Side-chain changes in a minibinder against an RNA polymerase sigma factor

The target was an RNA polymerase sigma factor from Actinomycetota.

Target sequence: MRGGFSGSDFGGSANVHEQPRDELTEWALRAQDGDVIAQAAFVRLSQSDVWRNCAALCSSNDADDLTQEVYLRAFRALPSFLARSSARTWLLGIARRTCADHLRGVQRRRMLDSLLRKVRPATEPDPAGHASTADILGELTDERRTAFVLTAVLGCSYAEVAQIEQVPIGTIRSRVARAREDLIAALRHAAHV

Starting binder sequence: SDLYKDIEELLDMKDPEEIRERFKELFKKYKKSDPDAVFLAFIAFLARGFPPEEAEKIIEEVE

Predicted structure:
Amino acid sequence: MRGGFSGSDFGGSANVHEQPRDELTEWALRAQDGDVIAQAAFVRLSQSDVWRNCAALCSSNDADDLTQEVYLRAFRALPSFLARSSARTWLLGIARRTCADHLRGVQRRRMLDSLLRKVRPATEPDPAGHASTADILGELTDERRTAFVLTAVLGCSYAEVAQIEQVPIGTIRSRVARAREDLIAALRHAAHV
Amino acid sequence: SDLYKDIEELLDMKDPEEIRERFKELFKKYKKSDPDAVFLAFIAFLARGFPPEEAEKIIEEVE
């Protein structure tokens, strides 16, 4: 018993906690205590991923404002972060919910504008005349779009995405494969309208 | 439209090196004038199965 694994590991080492967390998670944990340097590092190391997520799920035109909103929400939630997942997984979950809220707000605003114009319908030409990235990605189901963006655009592993989405990893693999097929079809269709 | 014609050409290519070069051309063509077109080209490139690291390397080479 004393010559075994548990005795010597207990005395001199935090063997249960020797596996290093990734750098972003370490900065997030330090940021919980109000460490301004840790807060800045947390933003700097993750901002590109958050921005790309917001641009892909909503639009590049909204991505700067949405990125700011993501971090406001993240810092409000940070005291509750328990590192049960990586900070990257946790933050991208906040980004996904922030984008979903934004899209619902946009749809609600468009519905109100439509009701206000029911007597005088307004037609505004699309300046580019082409489907946007948001329109193309919007042709996918929410689940397929999310899986594709997180894996293919942001480089999350299938395991990380399975954690975010709370599904088996095989479900993520099939969602990504189908998303690619749907995207190719959507892009080809847009080329001929 | 030039954009969706460009996208369809990228989707039809078979040679991975040609696809990488075509994406690089599209990024250069649109990066200053049409950020949404850049994202569409990026999405098309990734839909072909390329890892995002390759797209990032190409973007860094142009920038």

All structures and effects on binding described here were predicted by a computer model rather than measured.

The first variant changed the starting binder at I7V and E56L, and its predicted affinity was much lower. The binder's I7 had rested against the target's L187, whereas E56 had no lasting contact. Valine is a carbon shorter and may have filled that nonpolar site less well, but the model could not place the variant reliably, leaving the cause uncertain. The starting design remained the template.

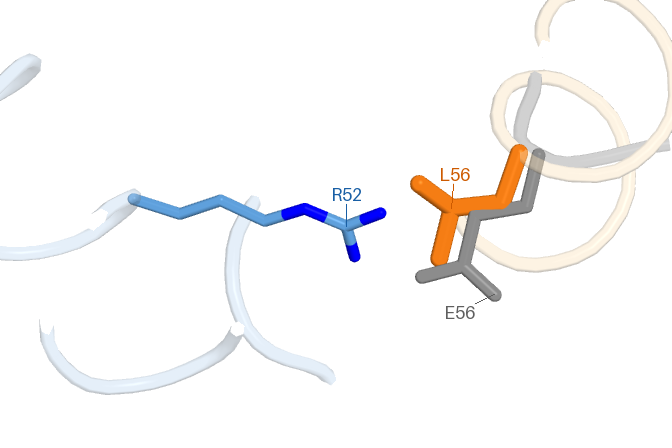
E56L near the target's R52, with the variant overlaid on the earlier pose, the old side chain in gray, the new one in orange and target residues in blue. These views use one predicted model apiece and draw its polar contacts as dashes; a bond that most other predictions lack is treated as absent in the text.

With L11D and A47Y, the modelled interaction got far weaker, and again no dependable pose emerged. In the template, L11 lay against the target's I184 and R188, and A47 against its L183. Aspartate would bring a charge to a hydrophobic contact, while tyrosine needs much more room than alanine. Either could have disrupted the fit, and neither was kept.

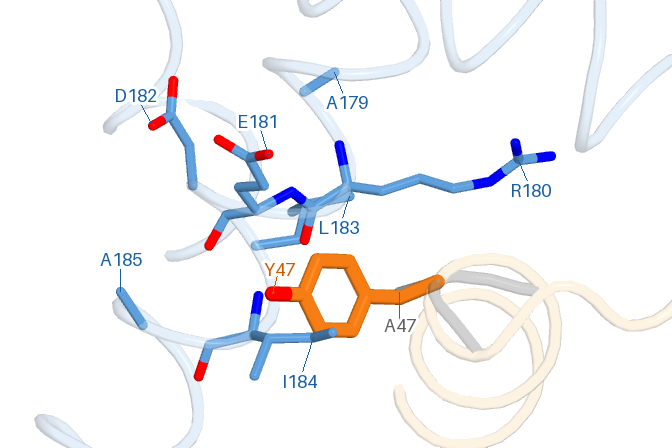
A47Y beside target residues R180, L183 and I184, with the variant overlaid on the earlier pose.

The variant carrying Y4F and K32G was predicted to bind more tightly. Y4, in the binder's first helix, had touched the target's H130, A190 and A191 and hydrogen-bonded to the backbone of A131. Phenylalanine gave up that bond but kept those neighbors and also packed against A131, I136 and L187. Losing the hydroxyl plausibly let the ring settle among these nonpolar groups. Loop position 32 had no regular target contact before or after, although an indirect effect could not be excluded. This variant became the template.

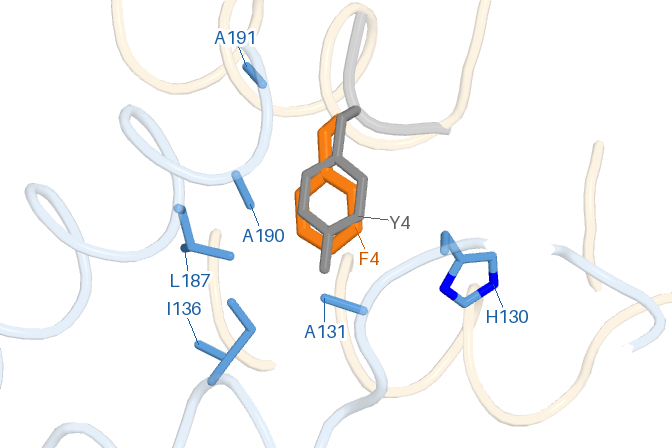
Y4F among the target's H130, A131, I136, L187, A190 and A191.

Combining F4H with D36G gave a variant that scored far below the new template. It had no trustworthy pose, so only the old contacts offered clues. Histidine is smaller and more polar than the phenylalanine that had occupied the hydrophobic patch. D36, in the binder's third helix, had touched the target's S132 and hydrogen-bonded to T133, including its backbone, and glycine has no side chain for such bonds.

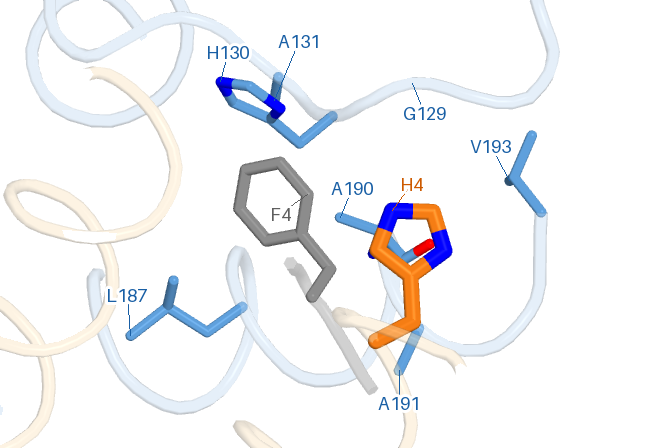
F4H with the target's H130, A131, L187, A190 and A191.

Predicted affinity was also much lower with F4Q and L40Y, and the binder shifted on the target. Q4 left most of the hydrophobic patch, touching the target's A191 and H192 and hydrogen-bonding to the latter. Y40 kept leucine's contact with the target's I136 and reached L187, but lost S132 and T133. Elsewhere, the binder's I7 came away from L187, and its E8 lost both a contact with A191 and a hydrogen bond to H192. The new contacts apparently did not make up for the disturbed packing.

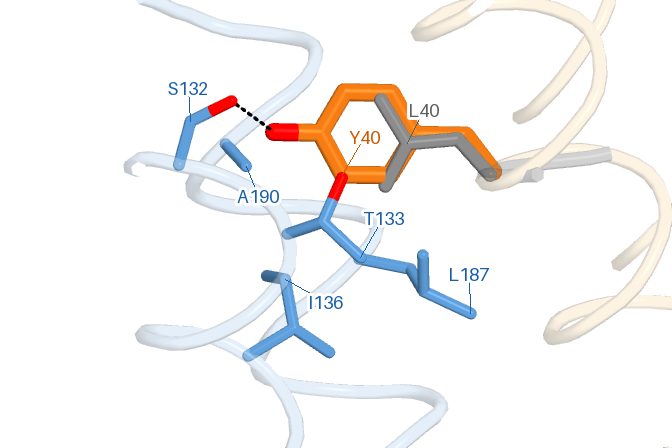
L40Y with the target's S132, T133, I136 and L187, the old binder overlaid on the new pose.

The L11I and A47G variant was expected to be a weaker binder than the template. I11 met the same target residues as leucine had, I184, L187 and R188. G47, lacking alanine's methyl group, lost L183 and only grazed R180 and I184. As the pose moved, the binder's L46 gained the target's F148, but I43 lost it, and F4 slipped off I136 and L187. Glycine might have left a gap or loosened the helix, though isoleucine's different branching could also have mattered.

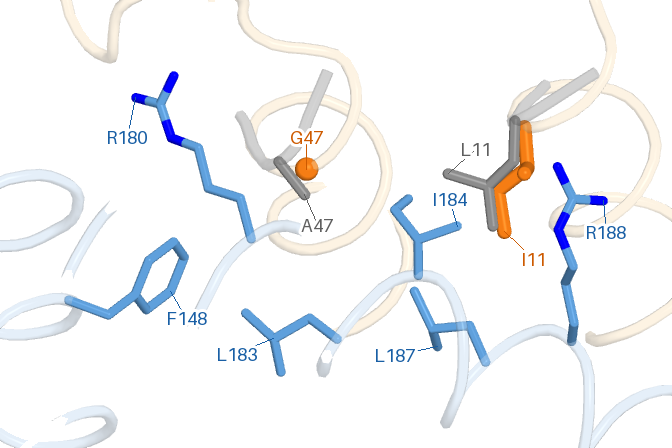
L11I and A47G with the target's F148, R180, L183, I184, L187 and R188.

L3I together with R48M scored above the template. The contacts did not explain why: I3 lost the contact leucine had made with the target's H130, position 48 engaged the target in neither form, and the binder's L11 no longer reached L187. An effect on the binder's own packing or charge was possible. Both changes were carried forward in the new template.

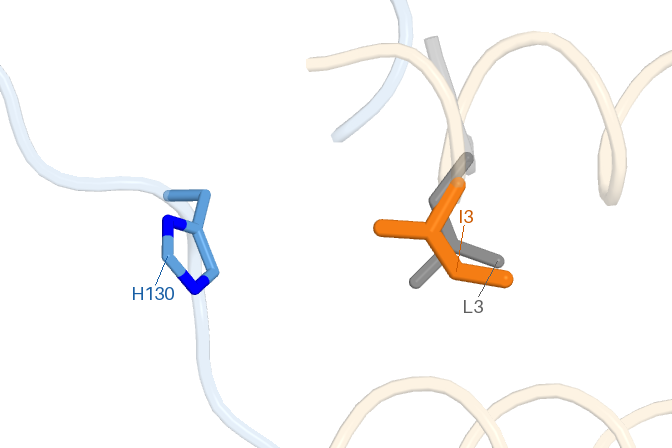
L3I beside the target's H130.

Adding F23Y and P52A made the modelled interaction stronger. Position 23, in the binder's second helix, had no persistent target contact with either ring. In the fourth helix, P52 had packed against the target's A152, which alanine only brushed, while the binder's L46 gained a contact with the target's F148. Replacing the rigid proline may have let the neighboring third helix seat better, although the two changes were not tested apart. This variant took over as the template.

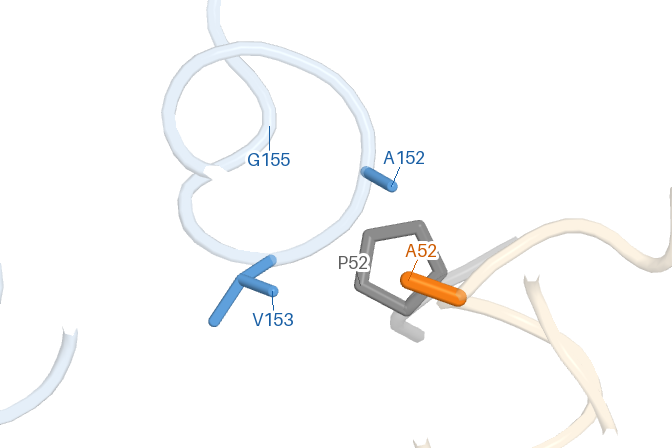
P52A near the target's A152, V153 and G155.

A variant with I7V and D12N was predicted to bind much more weakly. V7 still touched the target's L187, and the binder's L11 regained that residue. At position 12, however, aspartate's salt bridge with the target's R188 became a hydrogen bond from neutral asparagine. Losing the charge pair was a plausible cause, but the smaller side chain at position 7 could have contributed.

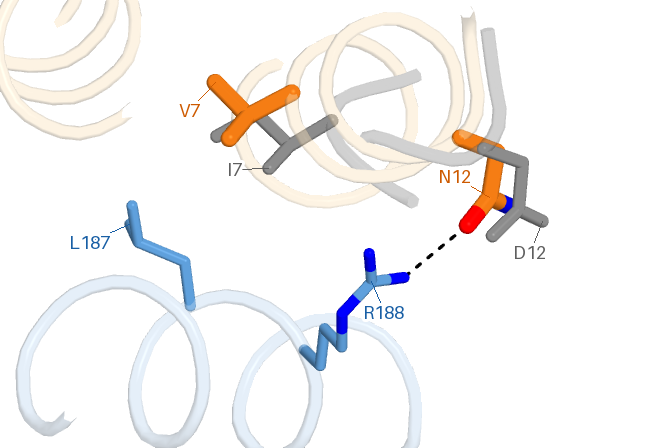
I7V and D12N with the target's L187 and R188.

Pairing I7V with G49M likewise left predicted affinity far below the template's, this time without a reliable pose. The binder's G49 sat in a loop that skimmed the target's R180, where methionine might have been too bulky or restricted the turn. I7V had now accompanied large losses with three different partners, which suggested, without isolating the effect, that the target's L187 was better matched by isoleucine.

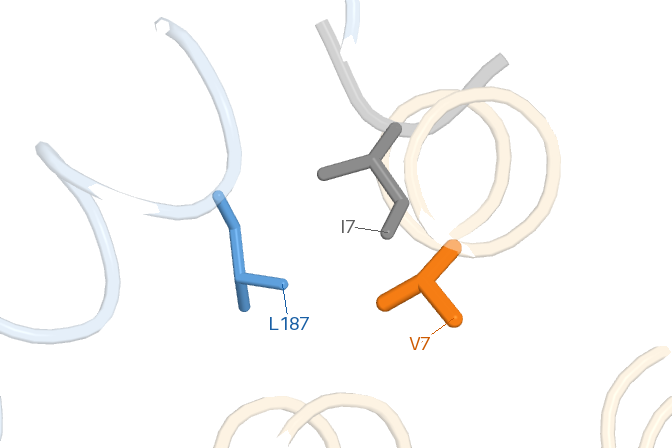
I7V next to the target's L187.

L40K with A52E scored far below the template, and the model found no convincing placement. L40 had lain against the target's T133 and I136, and A52 at the edge of the target's A152. Both changes put charges beside uncharged surface, where shedding water is costly without an opposite charge to pair with.

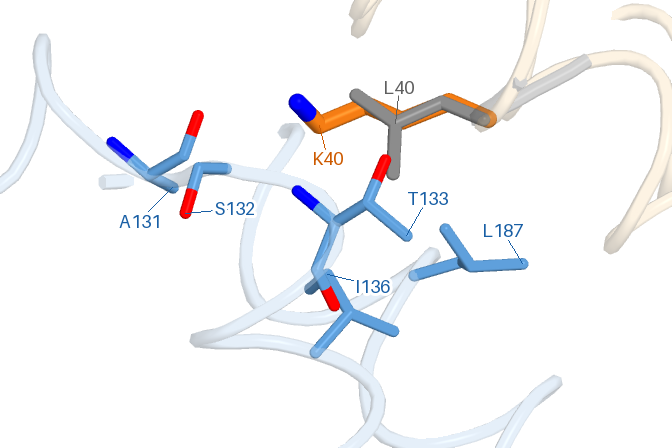
L40K near the target's S132, T133 and I136, with the variant overlaid on the earlier pose.

The modelled interaction was much weaker with F4V and A47E, whose pose was also uncertain. Valine is hydrophobic but probably too short to span the target's A131, I136, A190 and A191 as F4 had. Glutamate placed a larger, charged group where the binder's A47 had met the target's L183. Every replacement of A47 had come with a predicted loss, consistent with a snug nonpolar site, though each had a second change alongside it.

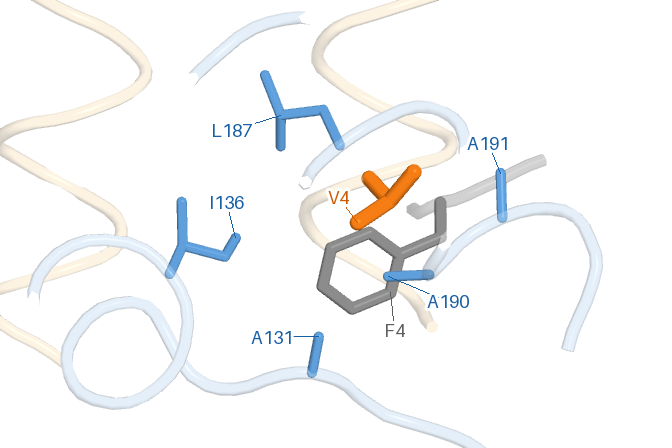
F4V with the target's A131, I136, L187, A190 and A191.

The E8K and F42I variant was expected to be a far weaker binder. K8 still touched the target's A191 but lost glutamate's packing and hydrogen bond with H192, as might follow from swapping a hydrogen-bond acceptor for a donor. The smaller I42 did not maintain phenylalanine's contact with the target's V153. The binder's D36 also lost backbone-mediated hydrogen bonds with the target's T133, so the disturbance reached beyond the changed positions.

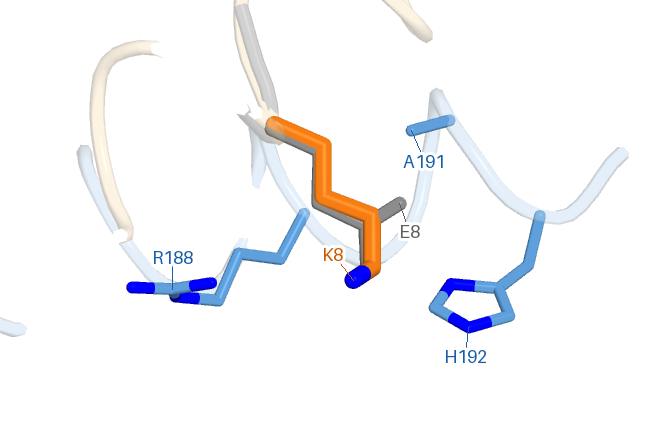
E8K with the target's R188, A191 and H192, the old binder overlaid on the new pose.

Introducing M48Q and A52P lowered predicted affinity. The restored proline packed against the target's A152 again, and Q48, like methionine, made no sustained target contact. The contacts therefore gave no clear reason. Still, the result agreed with the earlier gain that accompanied P52A, and showed that a fuller local contact need not improve the prediction.

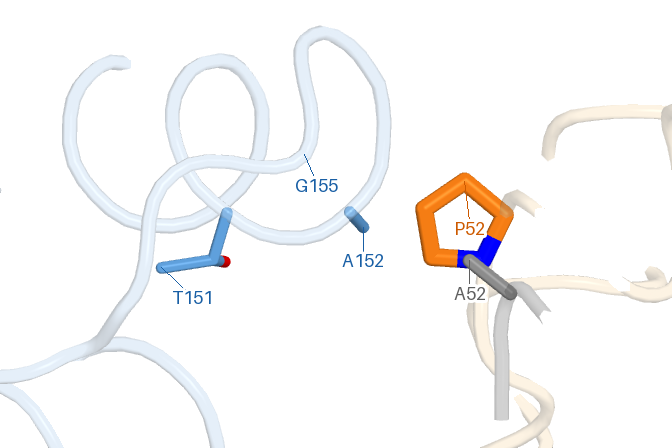
A52P near the target's T151, A152 and G155.

F4Q combined with F39Y was predicted to bind more weakly, in a shifted pose. Q4 again abandoned most of the hydrophobic patch and lay against the target's A191 and H192, while Y39 traded the target's T133 for R120. The binder's L11 and L40 gained L187, and its A52 gained the target's V153, but D36 lost hydrogen bonds to T133 and L40 lost its packing there. Loosening the hold on both the patch and T133 probably outweighed the additions, and the template was retained.

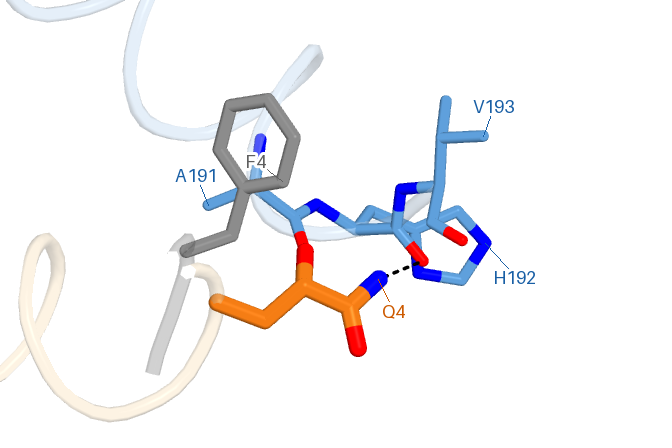
F4Q with the target's A191, H192 and V193, the old binder overlaid on the new pose.

The best design overall was the template carrying L3I, Y4F, F23Y, K32G, R48M and P52A. Its interface was modelled with confidence, and its predicted affinity was far higher than that of the starting binder.

Final binder sequence: SDIFKDIEELLDMKDPEEIRERYKELFKKYKGSDPDAVFLAFIAFLAMGFPAEEAEKIIEEVE

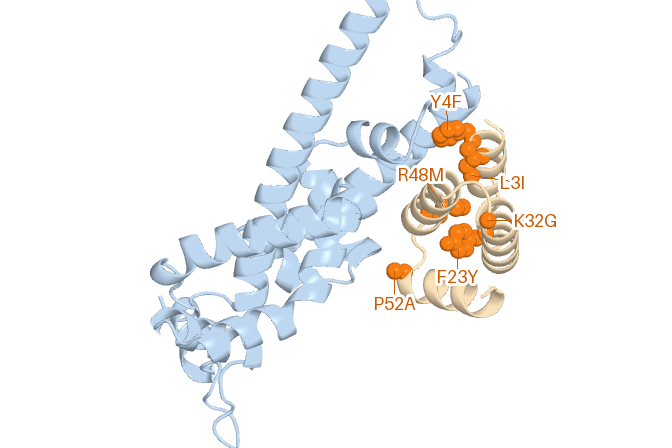
The final complex, with the target in pale blue, the binder in pale orange and side chains that differ from the start as orange spheres.

Against this target, the predictions favored a hydrophobic face built from the binder's first and third helices. The first offered phenylalanine at position 4 for the target's A131, I136, A190 and A191, isoleucine at 7 for L187, and leucine at 11 for I184 and R188. The third set F39 and L40 against the target's T133, with L40 also meeting I136, spread F42, I43 and L46 over F148, A152, V153 and L183, and fitted a small alanine at 47 against L183. Acidic binder residues supplied the polar links: E8 to the target's H192, D12 to R188 and D36 to T133. At the margin, the favored design had methionine at 48 and alanine at 52, for reasons the contacts left open.

Because changes came in pairs, preferences at single positions remained inferences. With that caution, the predictions argued against polar or smaller side chains at binder position 4, shortening I7 or F42, putting charges on the nonpolar contacts at 11, 40 and 47, making residue 47 larger or smaller or residue 40 bulkier, and giving up the acidic groups at 8, 12 and 36.